Mutating a minibinder against a Halobacillus acetyltransferase

The target is a protein N-acetyltransferase of the RimJ/RimL family from Halobacillus.

Target sequence, possibly a single domain: MLQLIPFQEKDFNTIFDWIVSPRFLMQWGGPMFNFPLTHQQLMDYKDAEDRRAFQVYDPSLDTIIGHLSIGRIDKDQKQGRIGKVIVSPEYRGKGYGQQMIQLISMYAFQQLDLEKVTLGVFDFNTGAIRCYENAGFTIDRYLKNHRSFEDEMWSLYEMSLNKYT

Starting sequence of the 90-residue minibinder: MIEYIKAKREKFKGKNIISQQFKIDPEVDVDEKRKIIKSELKKKIGKEVQVEAPLHIDMKMNNYATFEFYDLPPTVTDEELKEIIKKALK

Computed backbone of the complex, before any changes:
């Protein structure tokens, strides 16, 4: 079974190896990061009070197969935001993405006592959209031209999953 | 219920890290247990050892406490370390 393992400084090289371009950094991390990604940027990301970042470990392979986080944790509204989702290039297309999302959603509901989780996904990432829908997420809204990158404007779906539906 | 799972050795920034992982009940306060283990090691070896205890969580929401020990003196055997951890987890 996949495991959430707290993201630590000793894991940073794995992220550096995966985030190899400014375009991918924007897709993965959004505007909170600047290319090139630095050790200090990952320290700030890891240490944010309202976020829990995880490596995803597969014990059957003895391998880290991905990374994700839950941030903007709000105990009063019982909500959090899943983000920074990446499956290792070596393990893409094998169903790990859906399993990772299911894992962090269950963690949010059972360990953090949250009632709702949200995420954003760019509309061109149709594989991820299907993955999130298969994990039970529904589209709440469409943010046309939400993000600029170079000469492009990127549009975003906001999606959510509720504990009780 | 307390179940020993595995041990691991690794290096980071010139430090040796020994870890032992235990499956634990969800209500266990891992940080409290980390402090107890750190105190027991100080009594045994006469100096501070850095102890971390990241919580690992699987898809069935099983909780695993992974106790990590930085530059633990080799005079502490793996079996002695395991018994210290098991006692604290009781």
């Amino acid at each position: 079974m996949l495991q959430l393992i707290p993201f630590q400084e000793k894991d940073f090289n794995t992220i550096f190896d995966w985030i190899v371009s400014p375009r991918f950094l924007m897709q993965w991390g959004g505007p909170m990061f600047n290319f090139p990604l630095t050790h200090q940027q990952l320290m700030d990301y890891k240490d944010a009070e309202d976020r829990r970042a995880f490596q995803v470990y597969d014990p059957s392979l003895d391998t880290i197969i991905g990374h994700l986080s839950i941030g903007r944790i709000d105990k009063d509204q019982k909500q959090g935001r899943i983000g920074k989702v990446i499956v290792s290039p070596e393990y893409r297309g094998k169903g790990y993405g859906q399993q990772m999302i299911q894992l962090i959603s269950m963690y949010a509901f059972q360990q953090l006592d949250l009632e709702k989780v949200t995420l954003g996904v760019f509309d061109f990432n149709t594989g991820a959209i299907r993955c999130y829908e298969n994990a039970g997420f529904t589209i709440d809204r469409y943010l046309k031209n939400h993000r600029s990158f170079e000469d492009e404007m990127w549009s975003l779906y906001e999606m959510s999953l509720n504990k009780y539906t | 219920m307390i179940e020993y799972i595995k041990a691991k050795r690794e290096k980071f920034k010139g430090k040796n890290i020994i870890s032992q992982q235990f499956k634990i009940d969800p209500e266990v306060d891992v940080d409290e247990k980390r402090k107890i283990i750190k105190s027991e090691l100080k009594k045994k070896i006469g100096k501070e050892v850095q102890v971390e205890a990241p919580l690992h969580i699987d898809m069935k929401m099983n909780n695993y406490a992974t106790f990590e020990f930085y530059d633990l003196p080799p005079t502490v055997t793996d079996e002695e370390l395991k018994e210290i951890i098991k006692k604290a987890l009781k």

All structures and outcomes here are computed predictions, not experimental measurements.

Binder E10 forms a salt bridge with target K10. Binder H56 and D58 rest on target I5 and M1, while I57 between them makes a backbone hydrogen bond to target L4 and packs against Y107 and Q111. Is there any binding benefit from E10W, H56I, I57S and D58Y?

None; the set is a predicted liability, and the variant has no reliable modelled position on the target. Losing both a charge pair and the isoleucine's nonpolar bulk may be responsible.

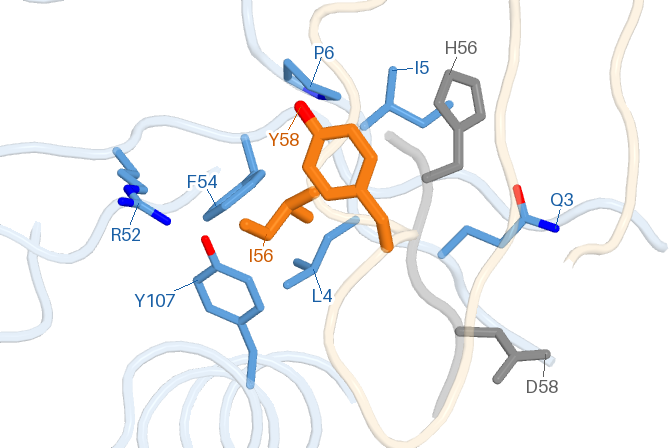
H56I and D58Y laid onto the earlier pose, with old side chains gray, new ones orange and target residues, including Q3, L4 and I5, blue. Each close-up shows one of several predicted models, with close polar atoms joined by dashes; the text follows the consensus of the predictions, so the two can differ.

Binder K13 pairs with target E9, L55 grazes target L4 and P6, H56 meets target I5, and M61 lies against the target helix at M106, Y107 and Q110. What verdict would you give K13Y, L55W, H56R and M61I?

Unfavourable; predicted binding goes down relative to the starting design. The complex is too uncertain to reveal new contacts or single out a mutation.

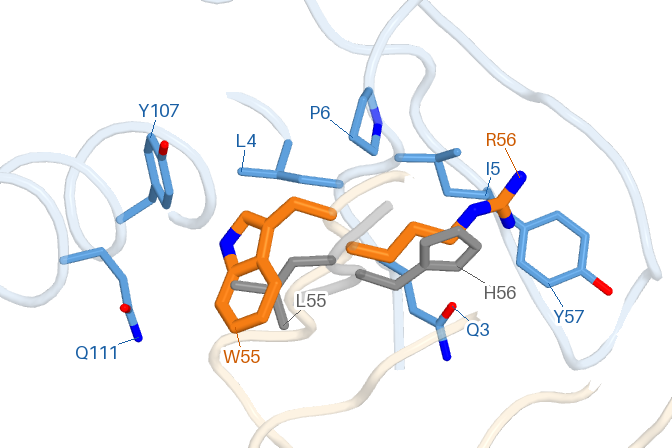
L55W and H56R laid onto the earlier pose near target L4, I5 and P6.

Binder I57 sits on the third strand, bonding to the backbone of target L4 and touching target Y107 and Q111. Is binding lower or higher after I57L alone?

Lower, by prediction, with no dependable placement. Leucine is as large and oily as isoleucine but branches farther from the backbone and favors strands less, so shape probably matters here.

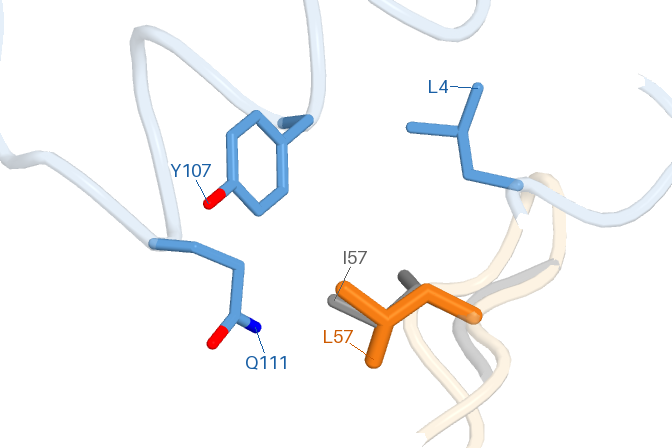
I57L beside target L4, Y107 and Q111.

Binder N63 hydrogen-bonds to target Q111, next to the helical patch covered by binder M61. Binder K13 and H56 engage target E9 and I5. How does a variant with K13L, H56Y, M61V and N63Y compare with the current lead, still the starting design?

It probably underperforms, and its docking is uncertain. Leucine cannot keep the salt bridge and valine has less reach than methionine, either of which could contribute.

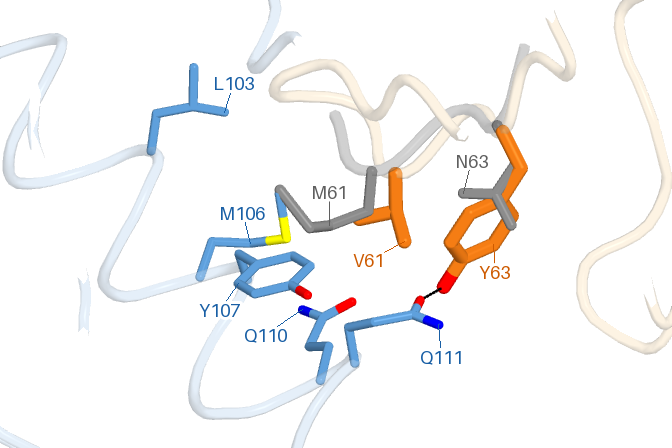
M61V and N63Y near target M106, Y107, Q110 and Q111.

Binder K6 hydrogen-bonds to target Y57, binder Y64 brushes target Q3, and binder I57 and M61 both lean on target Y107. Are K6I, I57L, M61I and Y64F together deleterious to binding?

Yes, they are predicted to be, and no convincing complex emerges. I57L is unfavourable alone and may be explanation enough, so this says little about its companions.

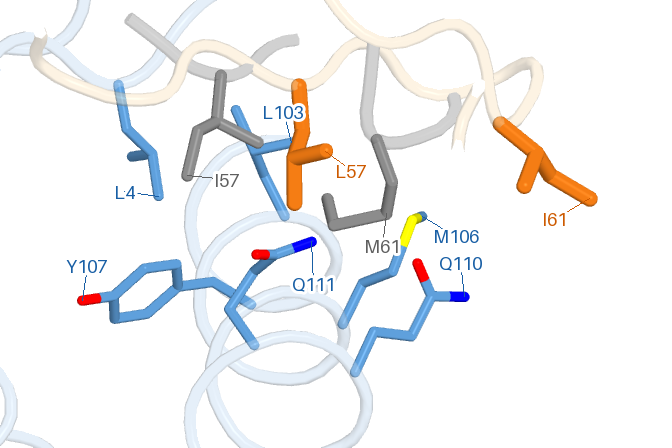
I57L and M61I with target L4, M106, Y107 and Q111.

Binder E10 and K13 form salt bridges with target K10 and E9, and binder F12 lies against both of those target residues. Binder M61 covers target M106, Y107 and Q110. Does binding gain anything from E10N, F12E, K13E and M61E?

No, a loss is predicted, and the binder's position is unresolved. Two new acids near target E9 could repel it, while the third puts a charge on a largely nonpolar patch.

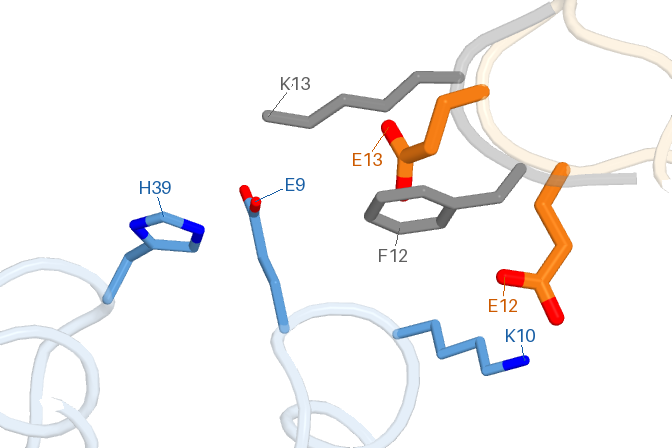
K13E and F12E laid onto the earlier pose near target E9, K10 and H39.

Binder Q21 and Y64 only skim target Q3, while binder K8 and Q50 make no lasting contact. What is your verdict on K8R, Q21R, Q50R and Y64F?

Favourable; predicted binding goes up, and this variant becomes the current lead. Binder F64 now packs against target Q3, R21 grazes target Q3, I5 and Y57, R8 brushes target D62, and R50 stays free. Binder K6 gains a salt bridge to target D62. Binder M59 trades its packing and backbone bond with target L2 for contact with Q102 and M106, and binder N63 loses its bond to target Q111. Added packing and positive charge near an acid may outweigh those losses, though no single mutation can be credited.

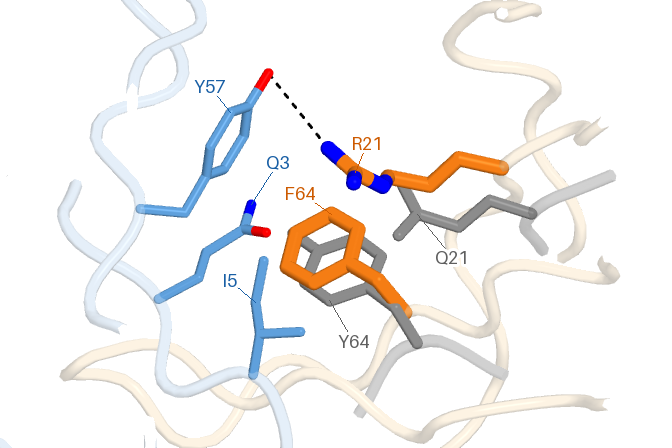
Q21R and Y64F with target Q3, I5 and Y57.

Binder P54 rests on target P6, M59 nestles against target Q102, L103 and M106, N62 grazes target M1, and E68 pairs with target K10. Do P54K, M59L, N62D and E68K leave binding lower or higher?

Far lower than the current lead's, according to the prediction, with no trustworthy pose. Binder K68 may repel target K10, and branched leucine may fit the helix less well than flexible methionine.

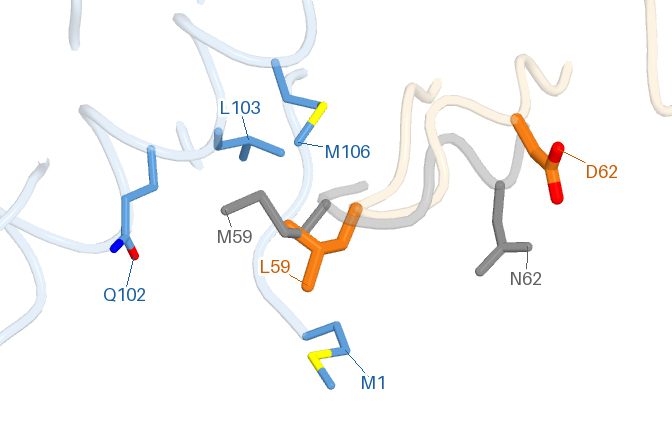
M59L and N62D near target M1, Q102, L103 and M106.

Binder F12, on the first strand, lies against target E9 and K10. How does F12W fare against the current lead?

It probably outperforms it, and is carried forward. Binder W12 touches the same two residues, so no new partner explains the gain. Its larger ring plausibly covers more of the hydrocarbon stems of these charged side chains.

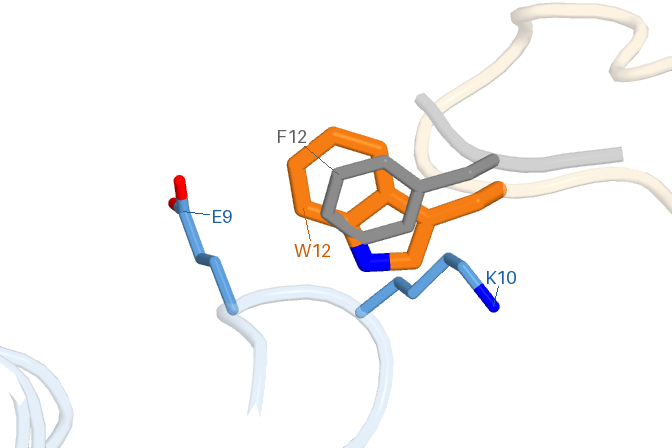
F12W against target E9 and K10.

Binder W12 now covers target E9 and K10, while M59 reaches from a binder loop to target M1, Q102, L103 and M106. Is the pair W12N and M59L deleterious?

Yes, severely so in the prediction, which cannot place the binder reliably. Small, polar asparagine likely gives up the ring's packing, though M59L may share the blame.

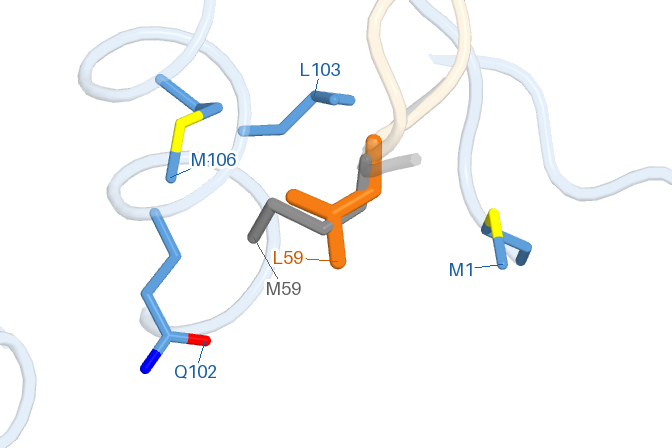
M59L among target M1, Q102, L103 and M106.

Binder K13 pairs with target E9, and binder P54 and K60 rest on target P6 and M1. Binder I57 links target L4 with Y107 and Q111. Is there any benefit from K13Y, P54Y, I57V and K60Q?

None; they are a large predicted liability. Binder Y54 touches target P6 and Q8, and Q60 retains target M1, but Y13 loses the salt bridge and merely brushes target N13. Binder V57 keeps the backbone bond without the helix packing, and binder H56 loses a contact with target Q3. The missing charge and shorter valine are likely causes.

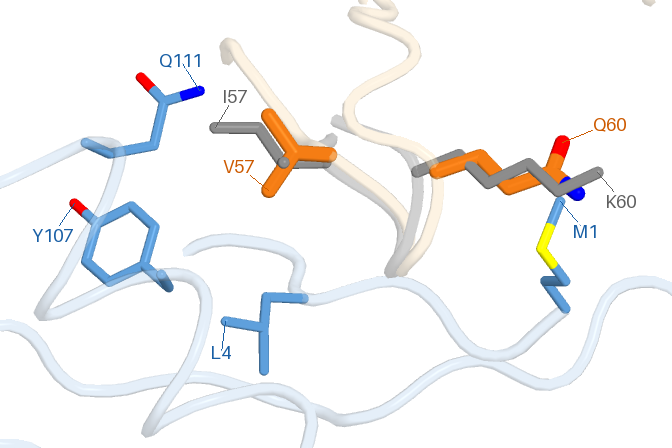
I57V and K60Q with target M1, L4, Y107 and Q111.

Binder I17 just reaches target K10, and binder M59 packs among target M1, Q102, L103 and M106. How would you judge I17F with M59S?

Very unfavourable; predicted binding falls sharply. Binder F17 settles against target K10, but binder E10 loses its salt bridge to that lysine. Binder S59 only skims target M1, L2, L103 and M106, which suggests serine is too small and polar for this site.

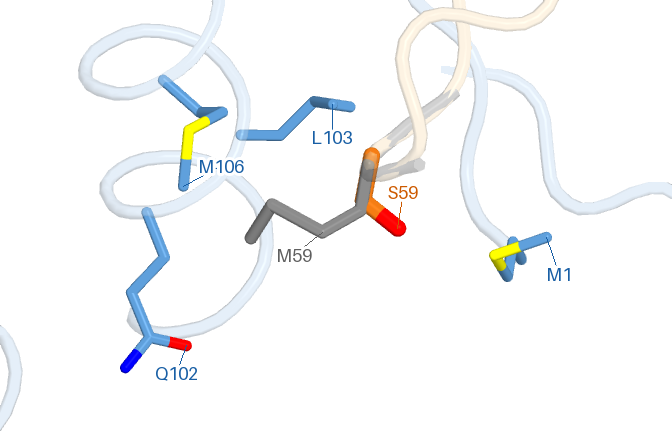
M59S beside target M1, Q102, L103 and M106.

In the current lead, binder R8 forms a salt bridge with target D62, D58 and F64 rest on target M1 and Q3, and M61 meets target M106, Q110 and Q111. Is binding lower or higher after R8A, D58E, M61F and F64M?

Much lower, as computed, and the arrangement is uncertain. Alanine cannot pair with an acid, and a rigid ring may not follow the helix as binder M61 does.

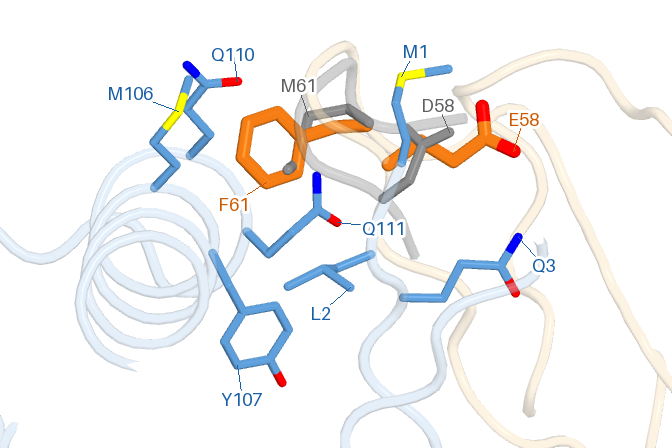
D58E and M61F near target M1, Q3, M106, Y107 and Q110.

Binder E68, on the fourth strand, hydrogen-bonds to target Q8 and forms a salt bridge with target K10. How does E68D alone compare with the current lead?

It probably underperforms. Binder D68 keeps the salt bridge but loses the hydrogen bond. Being one carbon shorter seems costly in this particular design.

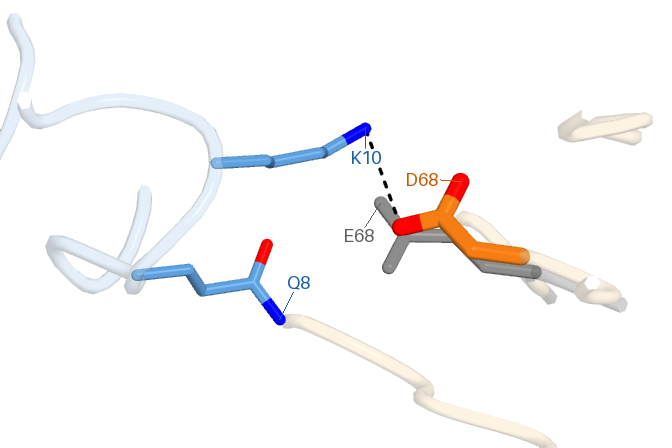
E68D with target Q8 and K10.

Binder R21 lies against target Y57 and hydrogen-bonds to it. Binder E52 and Y70 lightly touch target Q8 and K10, while binder N62 has no steady partner. Are R21D, E52D, N62A and Y70F harmful to binding?

Yes, the predicted harm is large, with no well-defined complex. Short, acidic aspartate probably cannot replace arginine against the tyrosine, although the other mutations may contribute.

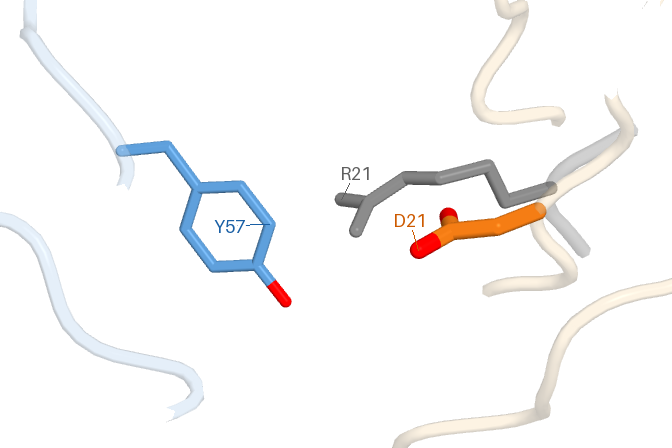
R21D beside target Y57.

Binder Q20, on the second strand, makes no sustained contact with the target. Does Q20L bring any binding benefit?

None; it is a major predicted liability, and the binder no longer docks convincingly. The contacts do not explain this, though an effect on the binder's own fold is possible.

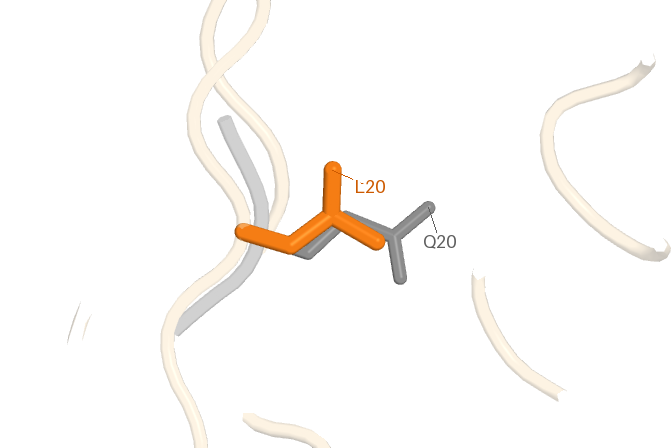
Q20L laid onto the earlier pose, with no target residue close enough to draw.

Binder K13 reaches from a loop to pair with target E9, whereas binder N16, T66 and K90 have no regular target partners. What verdict would you give K13R, N16P, T66S and K90E?

Favourable; predicted binding rises, and all four join the current lead. Binder R13 keeps the salt bridge and adds a hydrogen bond to target H39, while the other three still lack steady contacts. Arginine's broad charged tip can serve two partners, a plausible reason, but it is not tested alone.

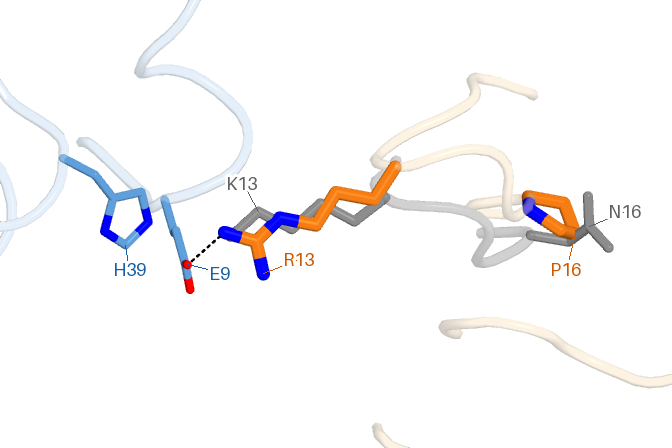
K13R and N16P with target E9 and H39.

Binder N63 now has no stable contact, and binder E68 still bonds to target Q8 and K10. Is binding lower or higher after N63K with E68D?

Higher, by prediction, and both are kept. Binder K63 only grazes target Q111, and D68 only grazes target Q8 and K10, so the contacts do not account for the gain. Since E68D alone is unfavourable in the earlier design, N63K may be helping, but the surrounding sequence has changed too.

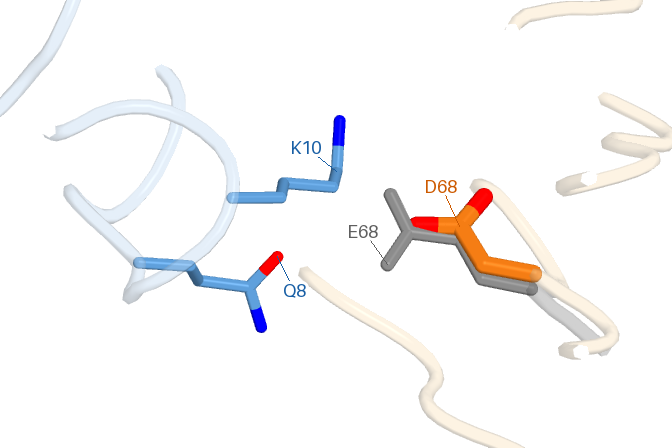
E68D near target Q8 and K10.

This variant is the best overall, predicted to be far better than the start and to form a confidently modelled interface. It carries K8R, F12W, K13R, N16P, Q21R, Q50R, N63K, Y64F, T66S, E68D and K90E.

Final sequence: MIEYIKARREKWRGKPIISQRFKIDPEVDVDEKRKIIKSELKKKIGKEVRVEAPLHIDMKMNKFASFDFYDLPPTVTDEELKEIIKKALE

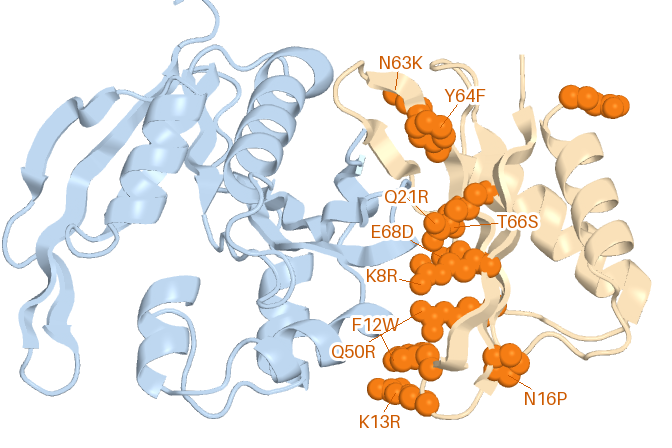
The whole final complex, with the target pale blue, the binder pale orange and side chains that differ from the start as orange spheres.

The predictions favor a binder that bonds to the backbone of target L4 and lays closely fitting nonpolar side chains along the target helix from Q102 to Q111. That means isoleucine at binder position 57, where even leucine falls short, and long, flexible methionines at 59 and 61. Every variant replacing either methionine does worse, though always with other mutations present. Around this core, binder P54, H56, D58, K60 and F64 cover target M1, Q3, I5 and P6.

Near target E9 and K10, the predictions favor a large aromatic residue at binder position 12, where tryptophan gives the only isolated gain, flanked by an acid at 10 and a base at 13, with arginine also reaching target H39. Binder K6 and R8 complement target D62, and binder R21 supplies a hydrogen bond to target Y57.

They argue against shrinking the core side chains or making them polar, and against removing or reversing these complementary charges. They also call for care with mild-looking mutations: E68D appears in both a losing and a winning variant, and Q20L is predicted to be very costly at a position with no steady target contact.